A minibinder for Protein Rrf1

The surface we are looking at belongs to Protein Rrf1 from Nitratidesulfovibrio vulgaris. It is a patch of helices and loops where leucines, prolines, a phenylalanine and a methionine lie among charged side chains. A 67-residue minibinder covered it with two helices.

Here is the target: MPARILVVQEDPDIAAYLVSLFRQAGYKADAATEGPDAVEMVQASRPDVVFLDLALPQRWGPRFYSWMVTQPGCGNVPVVLVTDFAGLELMVPNAVGTVDKPFDPVLLLALVDRALATYAKGTPDTPDTTGAPAPDNR

And here is the starting binder: GKLPLQNKTEVAEEIIDALKNHKEDEPVVFEIRTVNNKGELVEIRKKFPTYKKFKASVREIVKKVLQ

Predicted complex (target, then binder):
């Protein structure tokens, strides 16, 4: 199954560009232009990578991130920050990189590949043991 | 007066607000009060002469908060 990318970006033209780029590359991609819509999209389907604009209206950038990482299965979802504000990535533990306009499609796709590879390598190498709780599959 | 104690999310919100709500030719007043990762109080009350100088300081502000 193709990886799912969620784009959280206020500008609908930028959101549409990114979604189109990722879909053309073979990913499942969807966009939210507002924080509450992004929340609904995560609740409906867990993303494998999130492109997040930290400068969303009404402080939704940090609010959405802080909320998302508390959701089941989302604690380690890799995040690419869409920002021109150097240093803010340090406050986002799941950040694997930053991008800003103008967008380089080669860089964007490389960051997705790196994010997915990092997420897969973050899975424990040790098989599940008697002492480890099994995932809740309900 | 005494600044309210803010968590890391609220500090990020303050930084982003200062970056978004600027006038290029005016100083940026930036004020936060939080607890760093060592449990120590961090208070920043600083007037940056320009937006450009504030923007260039964001990384160091974040490092202080996360220290």
């Amino acid at each position: 199954m193709p990886a799912r990318i969620l784009v959280v970006q206020e500008d609908p033209d930028i959101a549409a560009y990114l979604v189109s780029l990722f879909r053309q590359a073979g990913y499942k991609a969807d966009a939210a232009t507002e924080g509450p819509d992004a929340v609904e999209m995560v609740q409906a389907s867990r993303p494998d990578v999130v492109f997040l604009d930290l400068a969303l209206p009404q402080r939704w950038g940090p609010r959405f991130y802080s909320w998302m990482v508390t959701q089941p299965g989302c604690g380690n979802v890799p995040v690419v920050l869409v920002t021109d504000f150097a240093g803010l990535e340090l406050m986002v533990p799941n950040a694997v990189g930053t991008v800003d306009k103008p967008f380089d499609p080669v860089l964007l796709l490389a960051l997705v590949d790196r994010a997915l590879a990092t997420y897969a390598k973050g899975t424990p190498d040790t098989p599940d043991t008697t002492g480890a709780p099994a995932p809740d599959n309900r | 007066g005494k600044l309210p104690l803010q968590n890391k999310t609220e500090v990020a919100e303050e930084i982003i607000d200062a970056l978004k709500n600027h006038k290029e030719d005016e100083p940026v007043v930036f004020e936060i009060r939080t607890v760093n990762n060592k449990g120590e109080l961090v208070e920043i009350r600083k007037k940056f002469p320009t937006y450009k100088k504030f923007k260039a300081s964001v990384r160091e502000i974040v490092k202080k908060v996360l220290q």

All structures were computed, as was each verdict on whether a change strengthened, weakened or preserved binding; nothing was measured. Each variant was built on the best design so far, the current lead, and mutations always refer to the binder.

We begin with A12L and F30L. According to the prediction, this variant bound better than the starting design. Position 12, on the first helix, touched target P62 and M91 before and after, and leucine plausibly filled that hydrophobic space more fully. Position 30, on the first strand, had no lasting target contact, though it may have contributed indirectly. Both mutations were carried forward.

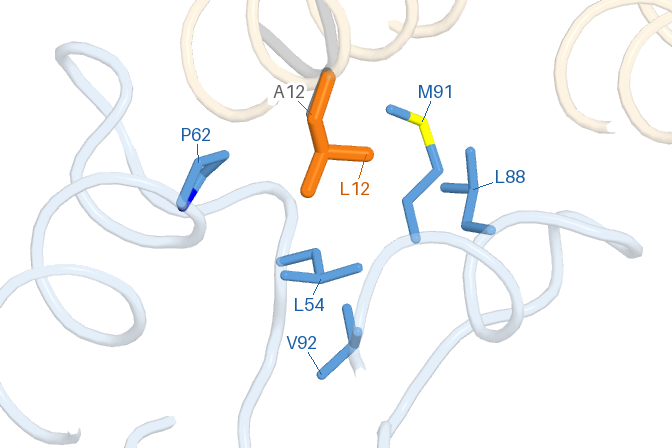
A12L, with the old side chain in gray, the new one in orange, and target L54, P62, L88, M91 and V92 in blue. The close-ups each come from a single predicted structure, whose polar contacts are dashed; a bond that most other predictions lack is treated as absent in the text.

With L12A, V29N and K38S, predicted engagement with the target faded, and the current lead stayed. Alanine still reached target P62 and M91, but offered less surface to bury. Strand position 29 and loop position 38 were off the interface, which made the shortened side chain at 12 the natural suspect.

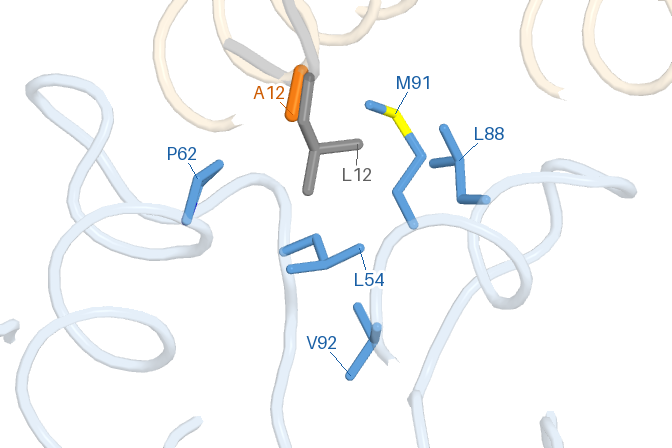
L12A beside target P62, L88 and M91.

The variant with L12M, V35R and V62F was expected to bind far less tightly than the current lead. Methionine kept leucine's partners, and position 35 had none. On the second helix, F62 added target G87 and L88 to valine's L90 and M91. Meanwhile, binder K20 lost its hydrogen bond to the target L56 backbone, and binder K55 its salt bridge to target D84. Perhaps the bulky ring shifted how the binder sat.

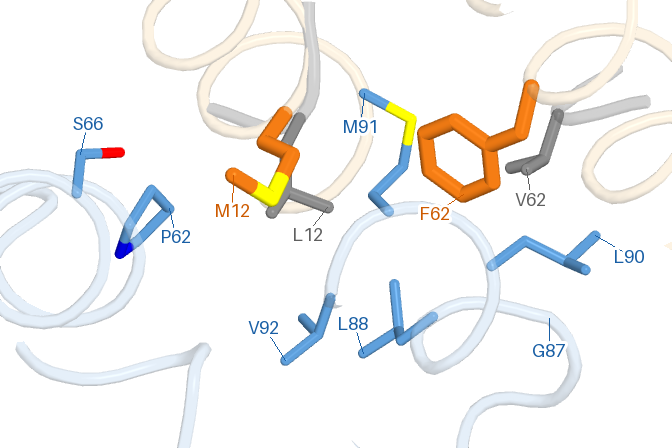
V62F and L12M with target P62, G87, L88, L90 and M91.

So, E13W with Y51F versus the current lead: the variant was predicted to bind more weakly. On the first helix, E13 had formed a salt bridge with target R59. Tryptophan lay against target R59, P62 and R63, but could not replace the charge, a likely cost. Position 51, on the second helix, only grazed target F85 with either ring.

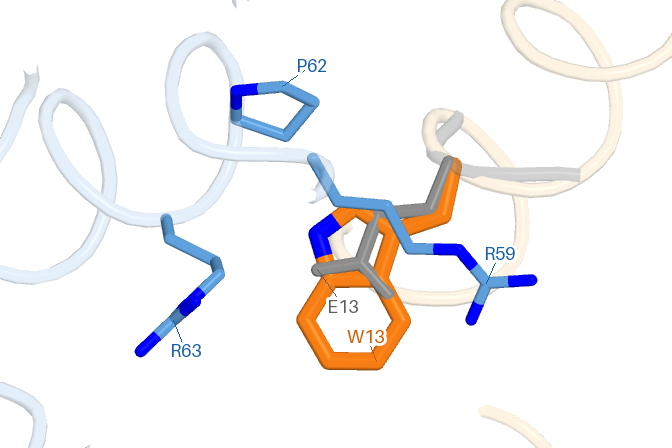
E13W with target R59, P62 and R63.

Next came I16F, D17W and V58Y, which, according to the prediction, bound worse than the current lead. On the first helix, F16 kept target L54 and A55 but exchanged P62 for F85 and L88. W17 rested against target A55 and R59, giving up aspartate's salt bridge to that arginine, and binder E14 lost its bridge too. On the second helix, V58 had only brushed the target, whereas Y58 met target F85, A86 and L88 and hydrogen-bonded to the A86 backbone. The added aromatic surface apparently did not repay the lost charge pairing.

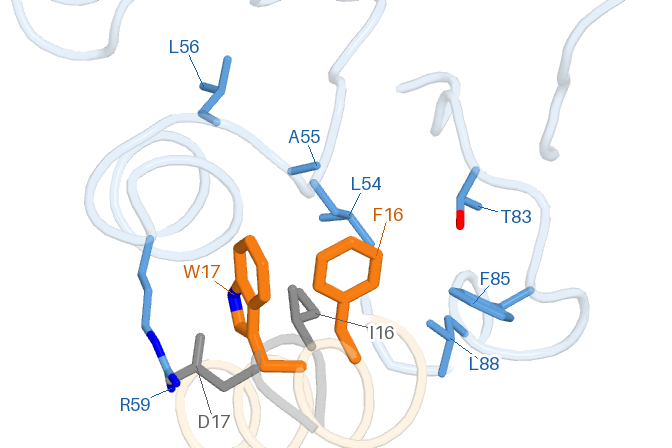
I16F and D17W with target L54, A55, R59, F85 and L88.

For K20L, R59Y and K63L, modelled engagement faded slightly. On the first helix, K20 had hydrogen-bonded to the backbone of target A55 and L56, which a leucine side chain cannot do. On the second helix, Y59 touched target G87 and L90 but lacked arginine's salt bridge to target E89, and L63 scarcely reached target L90, where lysine had rested. Any of these losses might have caused the small decline.

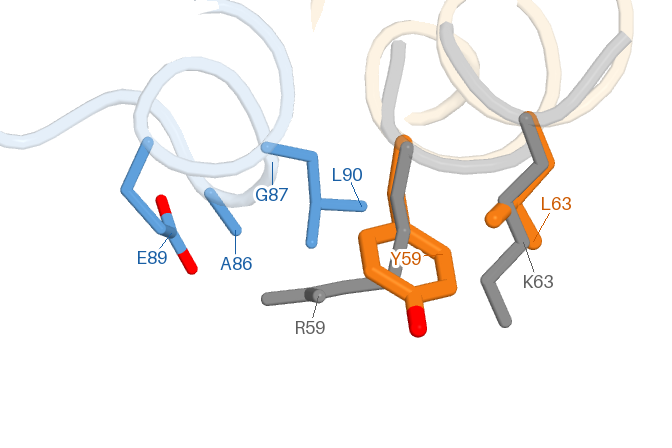
R59Y and K63L with target G87, E89 and L90.

The L12A, F54L and V58I variant was expected to bind less tightly than the current lead. Isoleucine at 58 made firmer contact with target L88, while position 54, on the same helix, stayed off the interface. Alanine again put less bulk against target P62 and M91, which may have outweighed any gain.

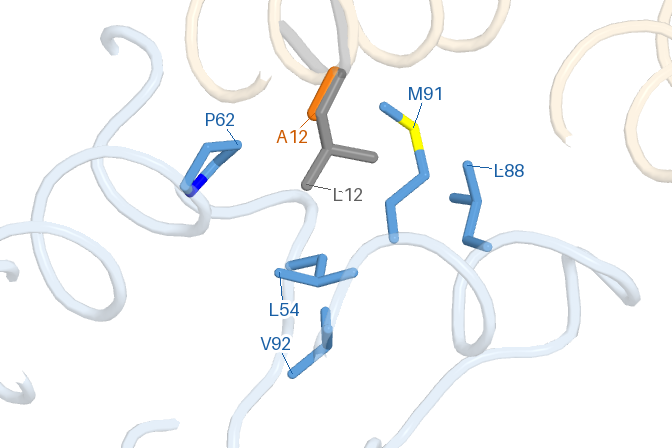
L12A among target L54, P62, L88 and M91.

So, Q6L, A18L and Y51R versus the current lead: the variant bound slightly tighter in the prediction. Neither loop position 6 nor first-helix position 18 held a target contact, and R51 skimmed target F85 just as tyrosine had. Binder L12 newly reached target L88, suggesting a subtle adjustment of fit that could not be assigned to any one mutation. All three were kept.

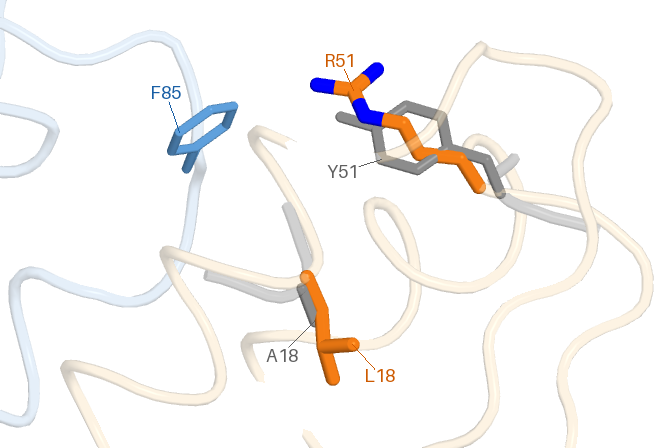
Y51R and A18L with target F85.

Then came N7S, V35R and T50S. According to the prediction, this variant bound about as well as the current lead. Loop positions 7 and 50 and strand position 35 had no stable contact with the target before or after, consistent with the neutral result. The current lead stayed.

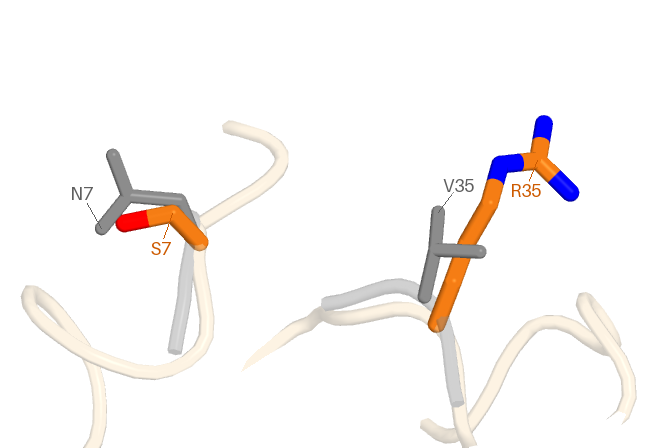
N7S and V35R, with no target residue near enough to draw.

With E14T, V58I and R59P, computed engagement weakened. T14, on the first helix, lost glutamate's salt bridge to target R59. Binder P59 still touched target G87 but lost the bridge to target E89, and proline may also have strained the second helix. I58 added target G87 to its contact with L88, apparently without making up the difference.

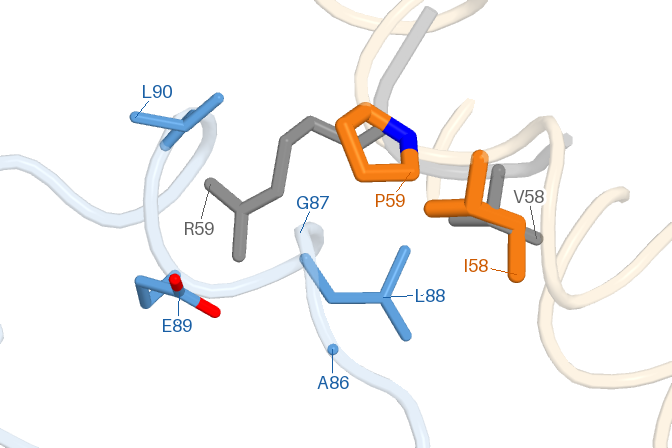
R59P and V58I with target G87, L88 and E89.

The variant carrying L12A, E40K and R51K was expected to hold the target less tightly than the current lead. Alanine retained target P62 and M91 but fell short of L88. K51 lost the faint contact with target F85, and nearby binder K55 let go of target D84 and F85. Position 40, on the second strand, remained outside the interface. The changes at 12 and 51 were therefore both plausible causes.

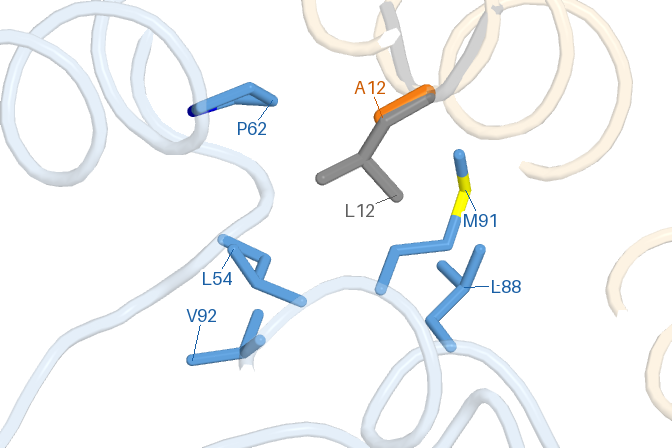
L12A with target P62, L88, M91 and V92.

So, N7S, E24D and T50S versus the current lead: predicted binding was slightly tighter, and all three were carried forward. They all sat in loops without lasting target contacts, so the contacts did not explain the gain. The same serines had been neutral alongside V35R, hinting that adding D24 or retaining V35 mattered.

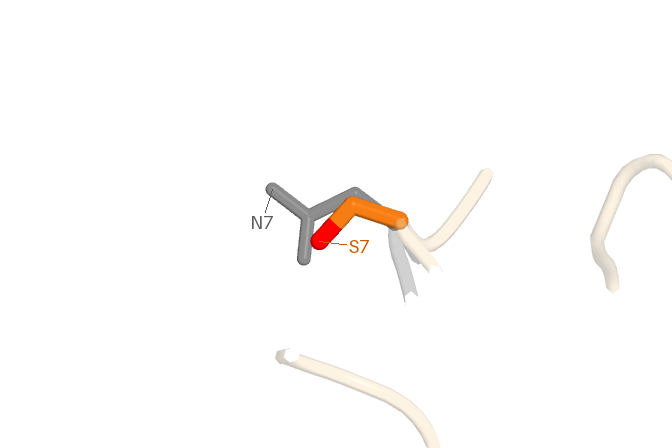
N7S, with no target residue close enough to show.

According to the prediction, the K20F, R51M and R59L variant bound far worse than the current lead. F20 lay against target A55 and F85 but gave up lysine's hydrogen bonds to the target backbone. M51 no longer brushed target F85, and L59 touched target A86 in place of G87 and the E89 salt bridge. Binder L12 also slipped off target L88. Losing the polar contacts at 20 and 59 had cost little earlier, so these particular replacements, or the change at 51, probably added to the damage.

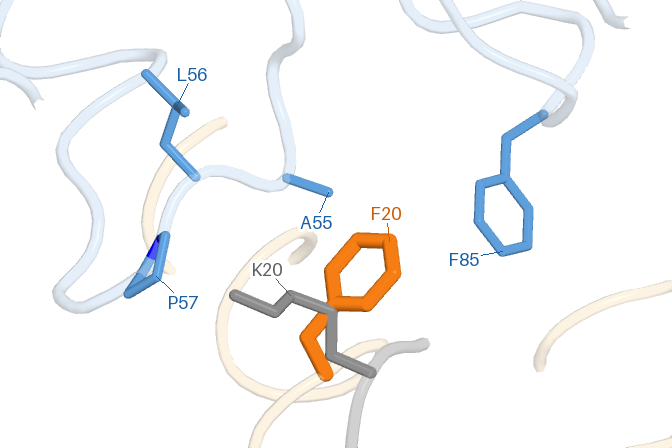
K20F with target A55, L56, P57 and F85.

With I16M and V58F, predicted engagement faded. M16 kept target L54 and L88 but lost A55 and P62. F58 spread from target L88 onto F85 and G87, while binder L12 exchanged target L88 for L54. Flexible methionine may have fitted less snugly than branched isoleucine, or the ring may have displaced its neighbours.

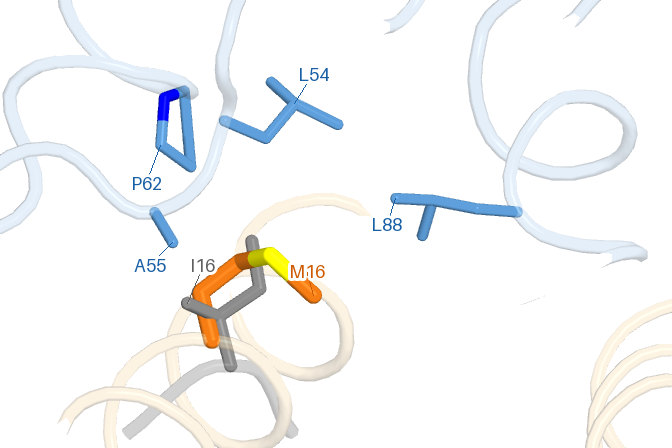
I16M with target L54, A55, P62 and L88.

The best design overall thus carried Q6L, N7S, A12L, A18L, E24D, F30L, T50S and Y51R. It was predicted to bind far better than the start, with a confidently modelled interface.

Here is its sequence: GKLPLLSKTEVLEEIIDLLKNHKDDEPVVLEIRTVNNKGELVEIRKKFPSRKKFKASVREIVKKVLQ

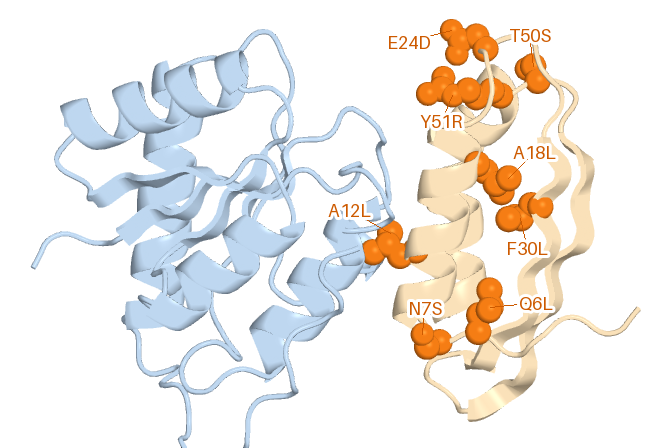
The final complex, with the target in pale blue, the binder in pale orange, and side chains that differ from the start as orange spheres.

What, then, did this target want? Mutations always came in groups, so the lessons for single positions are inferences. The predictions favored an aliphatic centre: binder L12 against target P62, L88 and M91, and binder I16 against target L54, A55, P62 and L88. On the second helix they favored small hydrophobic side chains, with V58 on target L88 and V62 on target L90 and M91.

Around that centre, they favored matched polar groups: acidic E13, E14 and D17 facing target R59, binder K20 reaching the backbone of target A55 and L56, and binder K55 and R59 pairing with target D84 and E89. They argued against shrinking position 12 to alanine, putting aromatic rings at 16, 58 or 62, and trading the charged contacts for hydrophobic ones, even when the new side chain touched more of the target.